Substitutions in a minibinder directed at a DUF3168 domain-containing protein

The starting design was a 70-residue, three-helix minibinder that lay with its second and third helices against the target, a DUF3168 domain-containing protein.

Target sequence: MTAPIFTVCAASPAVTTLLGTGPTRLYPHGEAPEGTAKPYVVWQVVSGSPINYLNCVPDTDRYGLQVDVYADTASSAEAVWMALRKAIAQQAYITGFGIDARDKDTHNYRKGFDVAWLVSL

Starting binder sequence: RSAYLRSFPVREQYRRLRADLADYIEDYATFMRGFGGKLSRRLRRAIRANFEAQVAKGRAILRELEAELA

Predicted starting complex, target first:
Amino acid sequence: MTAPIFTVCAASPAVTTLLGTGPTRLYPHGEAPEGTAKPYVVWQVVSGSPINYLNCVPDTDRYGLQVDVYADTASSAEAVWMALRKAIAQQAYITGFGIDARDKDTHNYRKGFDVAWLVSL
Amino acid sequence: RSAYLRSFPVREQYRRLRADLADYIEDYATFMRGFGGKLSRRLRRAIRANFEAQVAKGRAILRELEAELA
Repeated sequence: MTAPIFTVCAASPAVTTLLGTGPTRLYPHGEAPEGTAKPYVVWQVVSGSPINYLNCVPDTDRYGLQVDVYADTASSAEAVWMALRKAIAQQAYITGFGIDARDKDTHNYRKGFDVAWLVSL
Repeated sequence: RSAYLRSFPVREQYRRLRADLADYIEDYATFMRGFGGKLSRRLRRAIRANFEAQVAKGRAILRELEAELA
């Protein structure tokens, strides 16, 4: 399901100031065009793992997402990361923080977080 | 601690983690304020438990960093 995260983020001025409009540079895993300008964001559904810390509940309408920001500088990565989290936190639970990795083989900064998106009703 | 965070001097690690933890707490408050009323009591409790565990982990790392700075 792609609509909840994209729609929420693309509606946020703080996010679109950084990621653009038409398009907003937020893509499902594997779908960012080659040569996409930085900063950009990649997200993917992860099978259940990030929300395993939430006790089993009867409600099965939930998704675990991993969200990663790719940027040319640490400052840019942090700005996008912050804007995404402020937009997403209004409708989803951030299940982990401090998932930071620097790609050692490039000059890129990658900064991420995990989300429990509780799609129901 | 993440590999990204460990790439900084210890004083900067402390500063960044302290700021990140404060932001995480604010994000939780935003979520619970806006969406929390739509959750079952069981789910709210599970989310709070996860949040408290994350904060405890962050605070433990901050204490380690404070000891390294002493």

The interface centred on the target strand and loop running from Tyr93 to Phe97. Binder Tyr24 lay along this stretch, while binder Tyr28, Phe31, Ile47, Asn50 and Phe51 gathered around target Tyr93. Salt bridges joined binder Arg16 to target Glu78, and binder Asp27 to target Arg85 and Lys86. All structures and outcomes described here were computed predictions, untested by experiment. Each step modified the best design so far, called the incumbent.

1. The first step put serine in place of binder Tyr24, which had rested on target Ile94, Gly96 and Phe97 and hydrogen-bonded to Tyr93 and the Ile94 backbone. The substitution was predicted to be tolerated, without gain, and the starting design remained the incumbent. Ser24 still touched target Phe97 and formed a hydrogen bond to Arg85, which may have offset the loss of the ring.

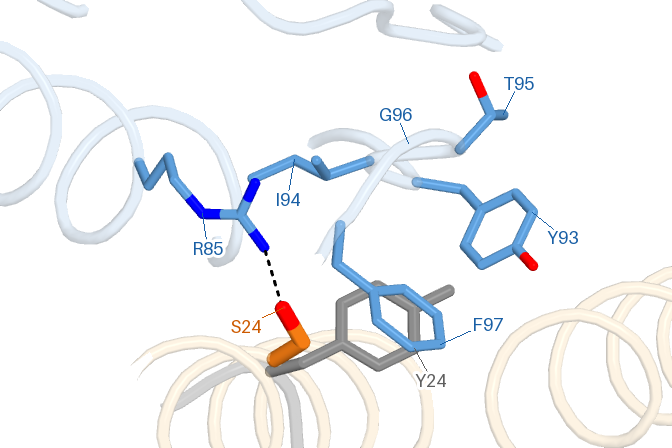
Serine (orange) in place of binder Tyr24 (gray), with target residues including Arg85, Tyr93, Ile94 and Phe97 in blue. Only one of the repeated predictions is pictured each time, with dashes for its possible hydrogen bonds; the discussion ignores those that don't recur across predictions.

2. Histidine was tried in place of binder Asp20, a second-helix residue that only grazed target Trp81, Phe97 and Lys111. Predicted binding was essentially unchanged, and the substitution was not kept. His20 lay against target Glu78 and Trp81 and hydrogen-bonded to Glu78, but these added contacts brought no evident benefit.

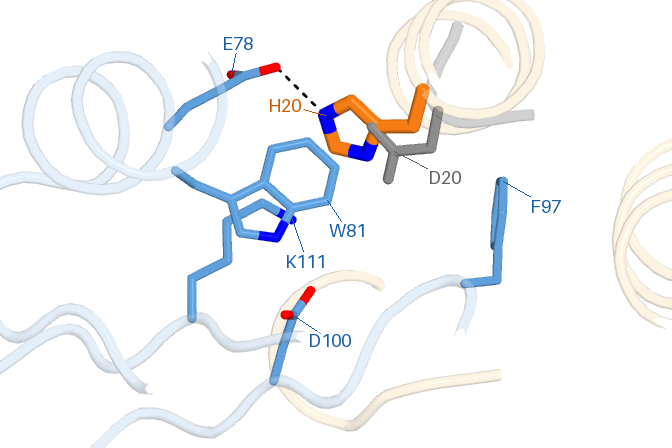
Histidine in place of binder Asp20, with target Glu78, Trp81, Phe97 and Lys111.

3. Phenylalanine in place of binder Tyr24 removed the hydroxyl from a residue that had hydrogen-bonded to target Tyr93 and the Ile94 backbone. The change was predicted to be neutral, so the incumbent stood. Phe24 lacked those bonds but covered target Thr95, Gly96 and Phe97. The hydroxyl apparently contributed little overall, perhaps because its bonds merely repaid the cost of removing it from water.

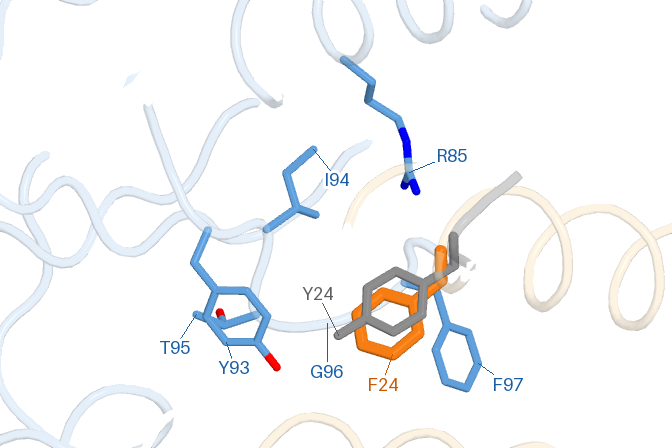
Phenylalanine in place of binder Tyr24, with target Arg85 and Tyr93 through Phe97.

4. This step combined glutamate in place of binder Tyr24, on the target strand, with histidine in place of binder Ile47, which contacted target Leu54 and Tyr93 from the third helix. The pair was predicted to be severely damaging and was discarded. The variant could not be placed reliably on the target, leaving no contacts to interpret. Burying a charge or a polar ring at these largely nonpolar sites may have been costly, but the effects could not be separated.

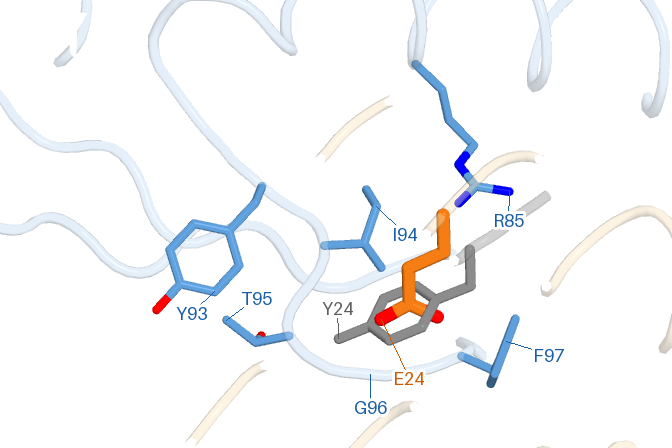
Glutamate in place of binder Tyr24, with target Arg85 and Tyr93 through Phe97.

5. The binder received tryptophan in place of Tyr4, phenylalanine in place of Tyr24 and arginine in place of Gly34. Tyr4, in the first helix, had touched target Asp100; Tyr24 had lain on the strand; and Gly34, in the second helix, had no consistent partner. Together they were predicted to boost binding, and the variant became the incumbent. Trp4 spread across target Ala74, Ala77, Glu78, Tyr109 and Lys111, Phe24 covered Ile94 through Phe97, and Arg34 hydrogen-bonded to the backbone of target Gln90. Since Phe24 alone had been neutral, the broad indole ring or the long reach of arginine probably supplied the gain.

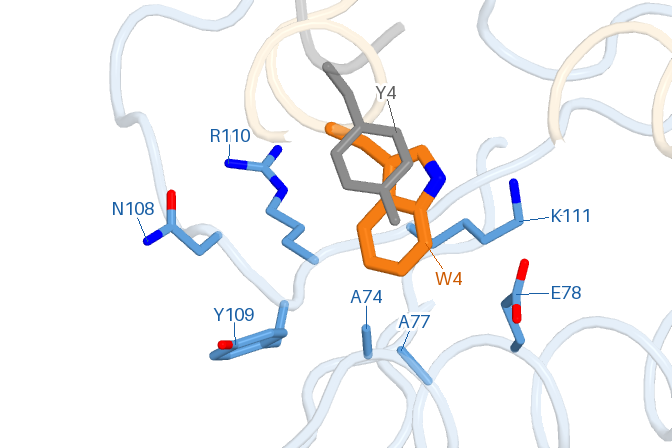
Tryptophan in place of binder Tyr4, with target Ala74, Ala77, Glu78, Tyr109 and Lys111.

6. In the binder's second helix, serine went in place of Thr30, then without a stable contact, and isoleucine in place of Phe31, which leaned on target Ala92 and Tyr93. This was predicted to diminish binding, and neither was retained. Ser30 found no partner, while Ile31 touched target Gln91, Ala92 and Leu118 but not Tyr93. Loss of the aromatic pairing was a plausible cause, although a contribution from serine could not be excluded.

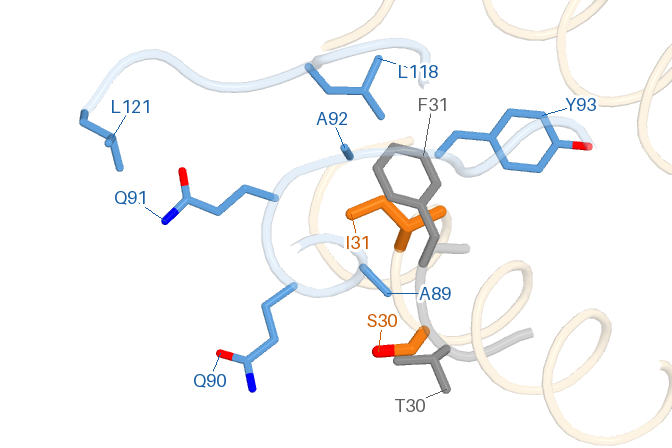
Serine and isoleucine in place of binder Thr30 and Phe31, with target Ala89 through Tyr93 and Leu118.

7. Tyrosine was introduced in place of binder Ala3, a first-helix residue in marginal contact with target Asp103. It was predicted to be damaging and was dropped. Tyr3 only brushed target Asp100, and neighbouring binder Trp4 lost its packing against target Ala77 and Glu78 while gaining a backbone hydrogen bond to Ala101. The larger side chain seemed to disturb the tryptophan's seating while offering little itself.

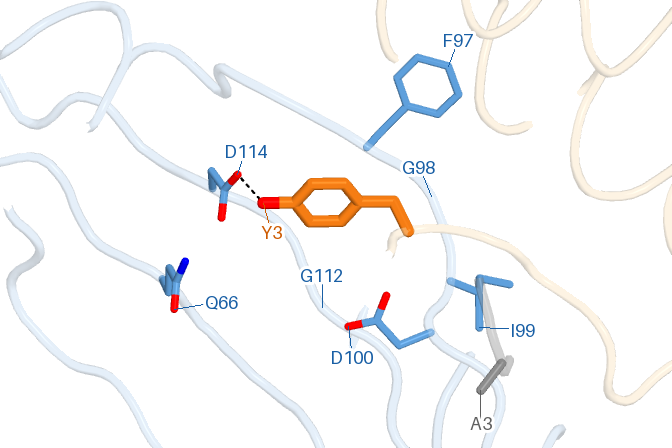
Tyrosine in place of binder Ala3, with the earlier binder overlaid on the new pose near target Gln66 and Phe97 through Asp100.

8. Histidine in place of binder Asp20 was paired with arginine in place of binder Tyr28. In the incumbent, Asp20 touched target Trp81 and Phe97 and formed a salt bridge with Lys111, while Tyr28 rested on target Tyr93. The combination was predicted to be advantageous, and both were carried forward. His20 hydrogen-bonded to target Glu78 and fitted against Glu78, Trp81 and Met82; Arg28 preserved the Tyr93 contact. Histidine may suit the neighbourhood of a glutamate better than aspartate does, but it had been neutral in step 2, so the gain could have depended on Arg28 or on the substitutions adopted since.

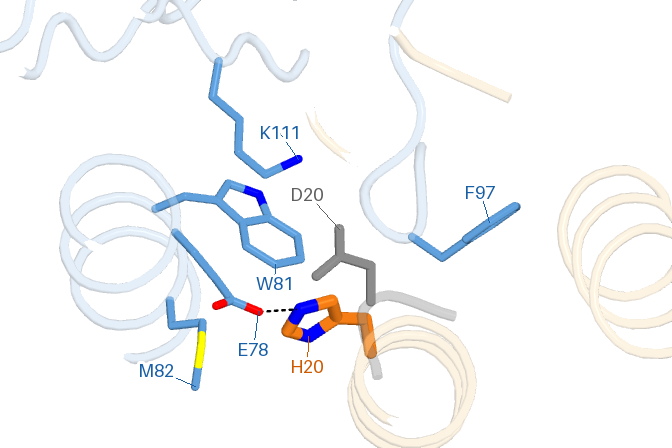
Histidine in place of binder Asp20, with target Glu78, Trp81, Met82, Phe97 and Lys111.

9. Tyrosine was returned in place of binder Trp4, which by then contacted target Ala74, Glu78, Asp103 and Lys111 and hydrogen-bonded to the Ala74 backbone. This single change was predicted to diminish binding sharply, and tryptophan stayed. Tyr4 kept the hydrogen bond and the Ala74 and Lys111 contacts but no longer reached Glu78 or Asp103. Binder Ser2 and Ala3 also parted from target Asp103 and Lys104. The value of tryptophan therefore appeared to lie in its larger surface.

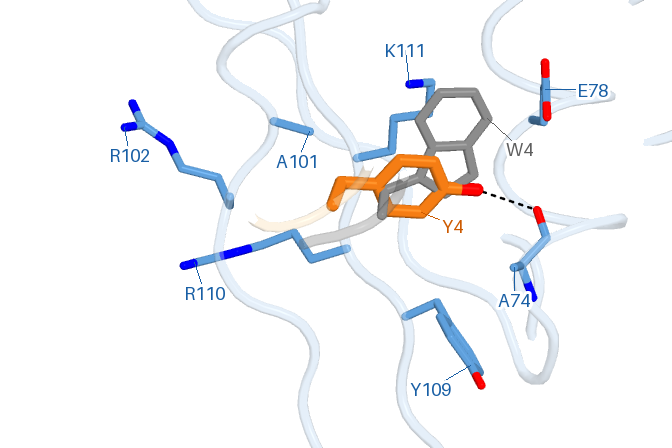
Tyrosine in place of binder Trp4, with target Ala74, Glu78 and Lys111.

10. Asparagine went in place of binder Trp4, from the site around target Ala74 and Lys111, and tyrosine in place of binder Phe24, which touched target Arg85 and Thr95 through Phe97. The result was predicted to be highly damaging, and the incumbent was unchanged. No dependable model of the complex emerged. Loss of the indole was the likelier cause, given step 9 and the earlier similarity of tyrosine and phenylalanine at position 24.

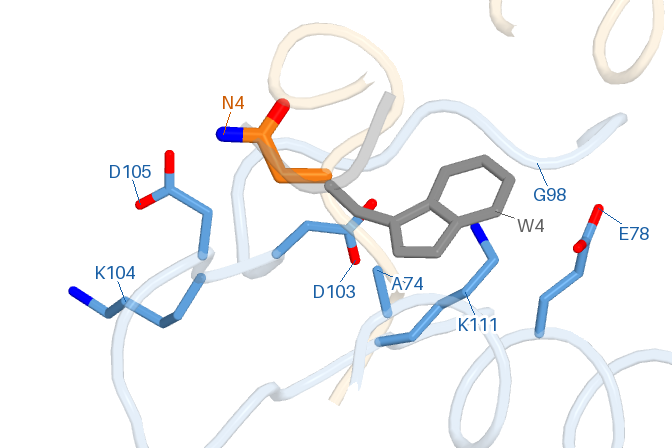
Asparagine in place of binder Trp4, overlaid on the earlier design's pose with target Ala74, Glu78, Asp103 and Lys111.

11. Leucine in place of binder Phe8, a loop residue resting on target Ala74, was combined with tyrosine in place of binder Phe24 on the target strand. These were predicted to diminish binding greatly and were set aside. Leu8 made no lasting contact, whereas Tyr24 regained its hydrogen bonds to target Tyr93 and the Ile94 backbone. Binder Ser2 and Ala3 also lost contacts. The Phe8 ring may have helped seat the binder's N-terminal segment, though this step did not isolate it.

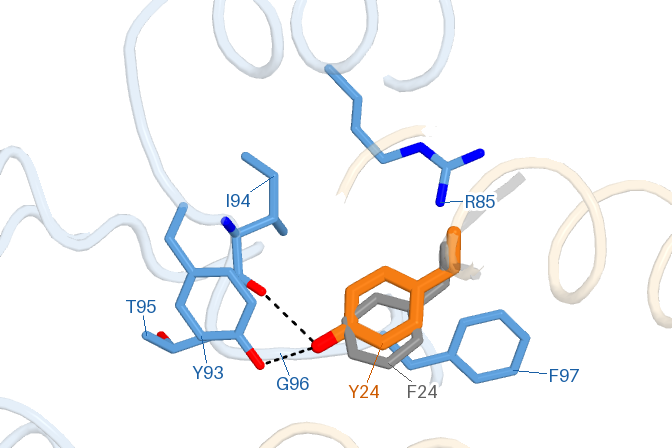
Tyrosine in place of binder Phe24, with target Arg85 and Tyr93 through Phe97.

12. The binder next took valine in place of Phe8, leucine in place of Phe35 and isoleucine in place of Lys57. The original residues had touched target Ala74, Gln91 and Phe97, respectively. The set was predicted to be strongly damaging and was not adopted. Its position on the target was too uncertain for contacts to explain the loss, although removal of Phe8 was again a possible cause.

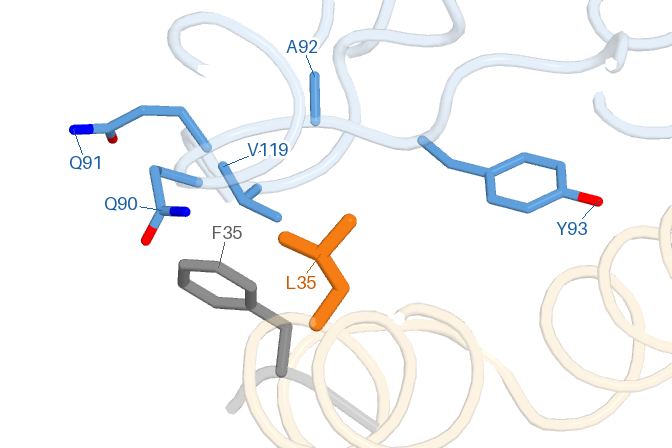
Leucine in place of binder Phe35, overlaid on the earlier design's pose with target Gln90 through Tyr93 and Val119.

13. Leucine was tested alone in place of binder Phe35, which met target Gln91 from late in the second helix. It was predicted to boost binding and entered the incumbent. Leu35 retained Gln91 and also reached target Val119, suggesting that the branched aliphatic side chain fitted this edge better. Binder Asp23 and Glu26 gained salt bridges to target Lys86 as well. The loss in step 12 thus probably involved position 8, position 57 or both.

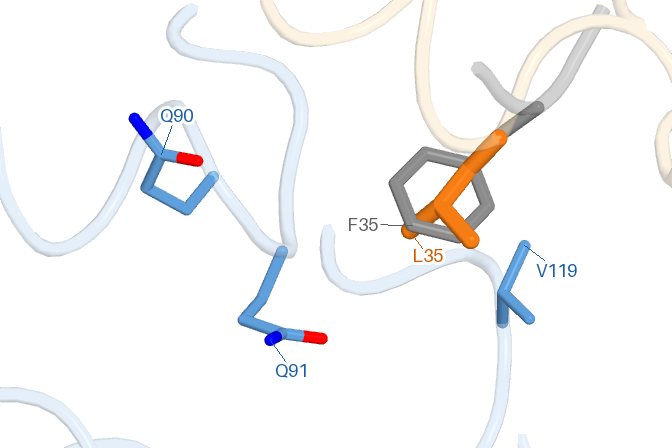
Leucine in place of binder Phe35, with target Gln90, Gln91 and Val119.

14. Leucine in place of binder Val10, which had no persistent target contact, accompanied histidine in place of binder Phe51, whose backbone hydrogen-bonded to target Tyr93. The pair was predicted to be advantageous and was kept. Leu10 remained off the interface and His51 made the same backbone bond, so local contacts did not explain the gain. Small rearrangements elsewhere included binder Ser7 meeting target Asn108 and binder Asp23 meeting target Trp81.

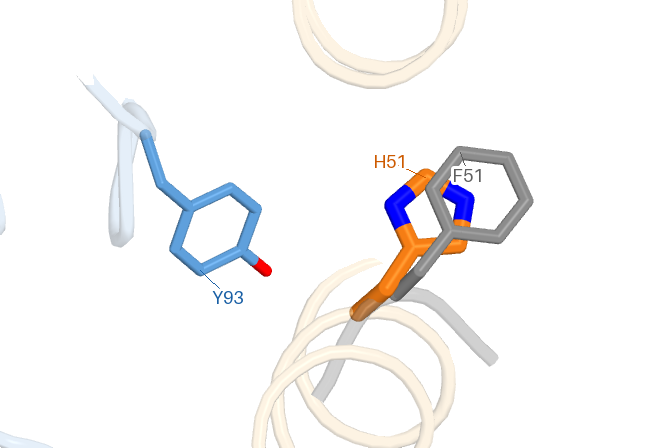
Histidine in place of binder Phe51, with target Tyr93.

15. Arginine was put in place of binder Leu17, which skimmed target Phe97 and Ile99, and leucine in place of binder His51, whose backbone bonded to target Tyr93. The substitutions were predicted to diminish binding markedly and were rejected. The binder shifted on the target: Arg17 only grazed Phe97, Leu51 held no steady contact, and binder Trp4 lost its bond to target Ala74 and its contact with Glu78. A charge beside a hydrophobic patch may have driven the shift, but Leu51 could also have contributed.

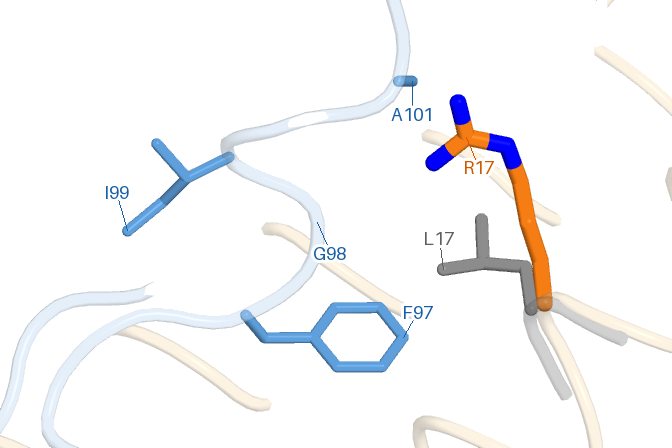
Arginine in place of binder Leu17, with target Phe97, Gly98, Ile99 and Ala101.

16. Histidine went in place of binder Ala3, which touched target Thr106, and tryptophan in place of binder Asn50, which lay against target Tyr93 and Thr95 and hydrogen-bonded to Tyr93 and the Thr95 backbone. The pair was predicted to be very damaging, and the incumbent held. His3 scarcely reached target Asp103. Trp50 added target Pro50 and kept the Thr95 bond but lost the bond to Tyr93, while binder Trp4 lost its bond to target Ala74. Crowding at position 3, as suspected in step 7, or loss of the asparagine amide could have been responsible.

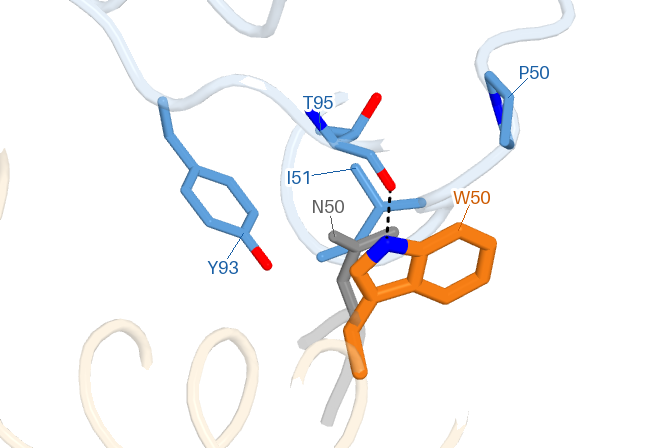
Tryptophan in place of binder Asn50, with target Pro50, Ile51, Tyr93 and Thr95.

The best design overall came from step 14 and was predicted to bind far better than the start. Its substituted residues were Trp4, Leu10, His20, Phe24, Arg28, Arg34, Leu35 and His51, and its interface was modelled with confidence.

Final binder sequence: RSAWLRSFPLREQYRRLRAHLADFIEDRATFMRRLGGKLSRRLRRAIRANHEAQVAKGRAILRELEAELA

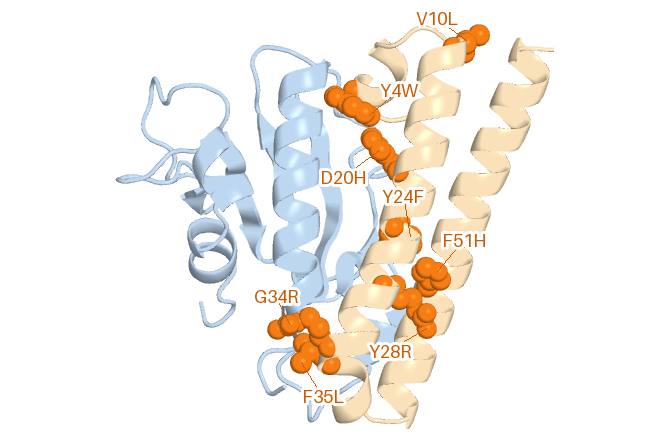
The whole final complex, with the target in pale blue, the binder in pale orange and side chains that differ from the start as orange spheres.

The predictions favoured a binder that covered target Tyr93 through Phe97 with its second and third helices and anchored its first helix near target Ala74, Glu78 and Lys111. The clearest individual preferences were for a large indole at binder position 4 and for leucine over phenylalanine at position 35, beside target Gln91. Combined substitutions suggested keeping aromatic rings at binder positions 8 and 31, nonpolar side chains at 17 and 47, and a compact hydrogen-bonding amide at 50. Position 24 accepted tyrosine, phenylalanine or serine in the starting design, with phenylalanine carried forward.

Around this core, the favoured design matched binder Arg16 and His20 to target Glu78, binder Asp23 and Asp27 to target Arg85, and binder Arg34 to target Gln90. Binder Leu10, His20, Arg28, Arg34 and His51 were advantageous only as members of groups. The predictions argued against shrinking Trp4 or placing a bulky ring at position 3. Less certainly, because these changes never came alone, they also argued against removing the ring at position 8 or 31, or introducing arginine at 17, glutamate at 24, histidine at 47 or tryptophan at 50.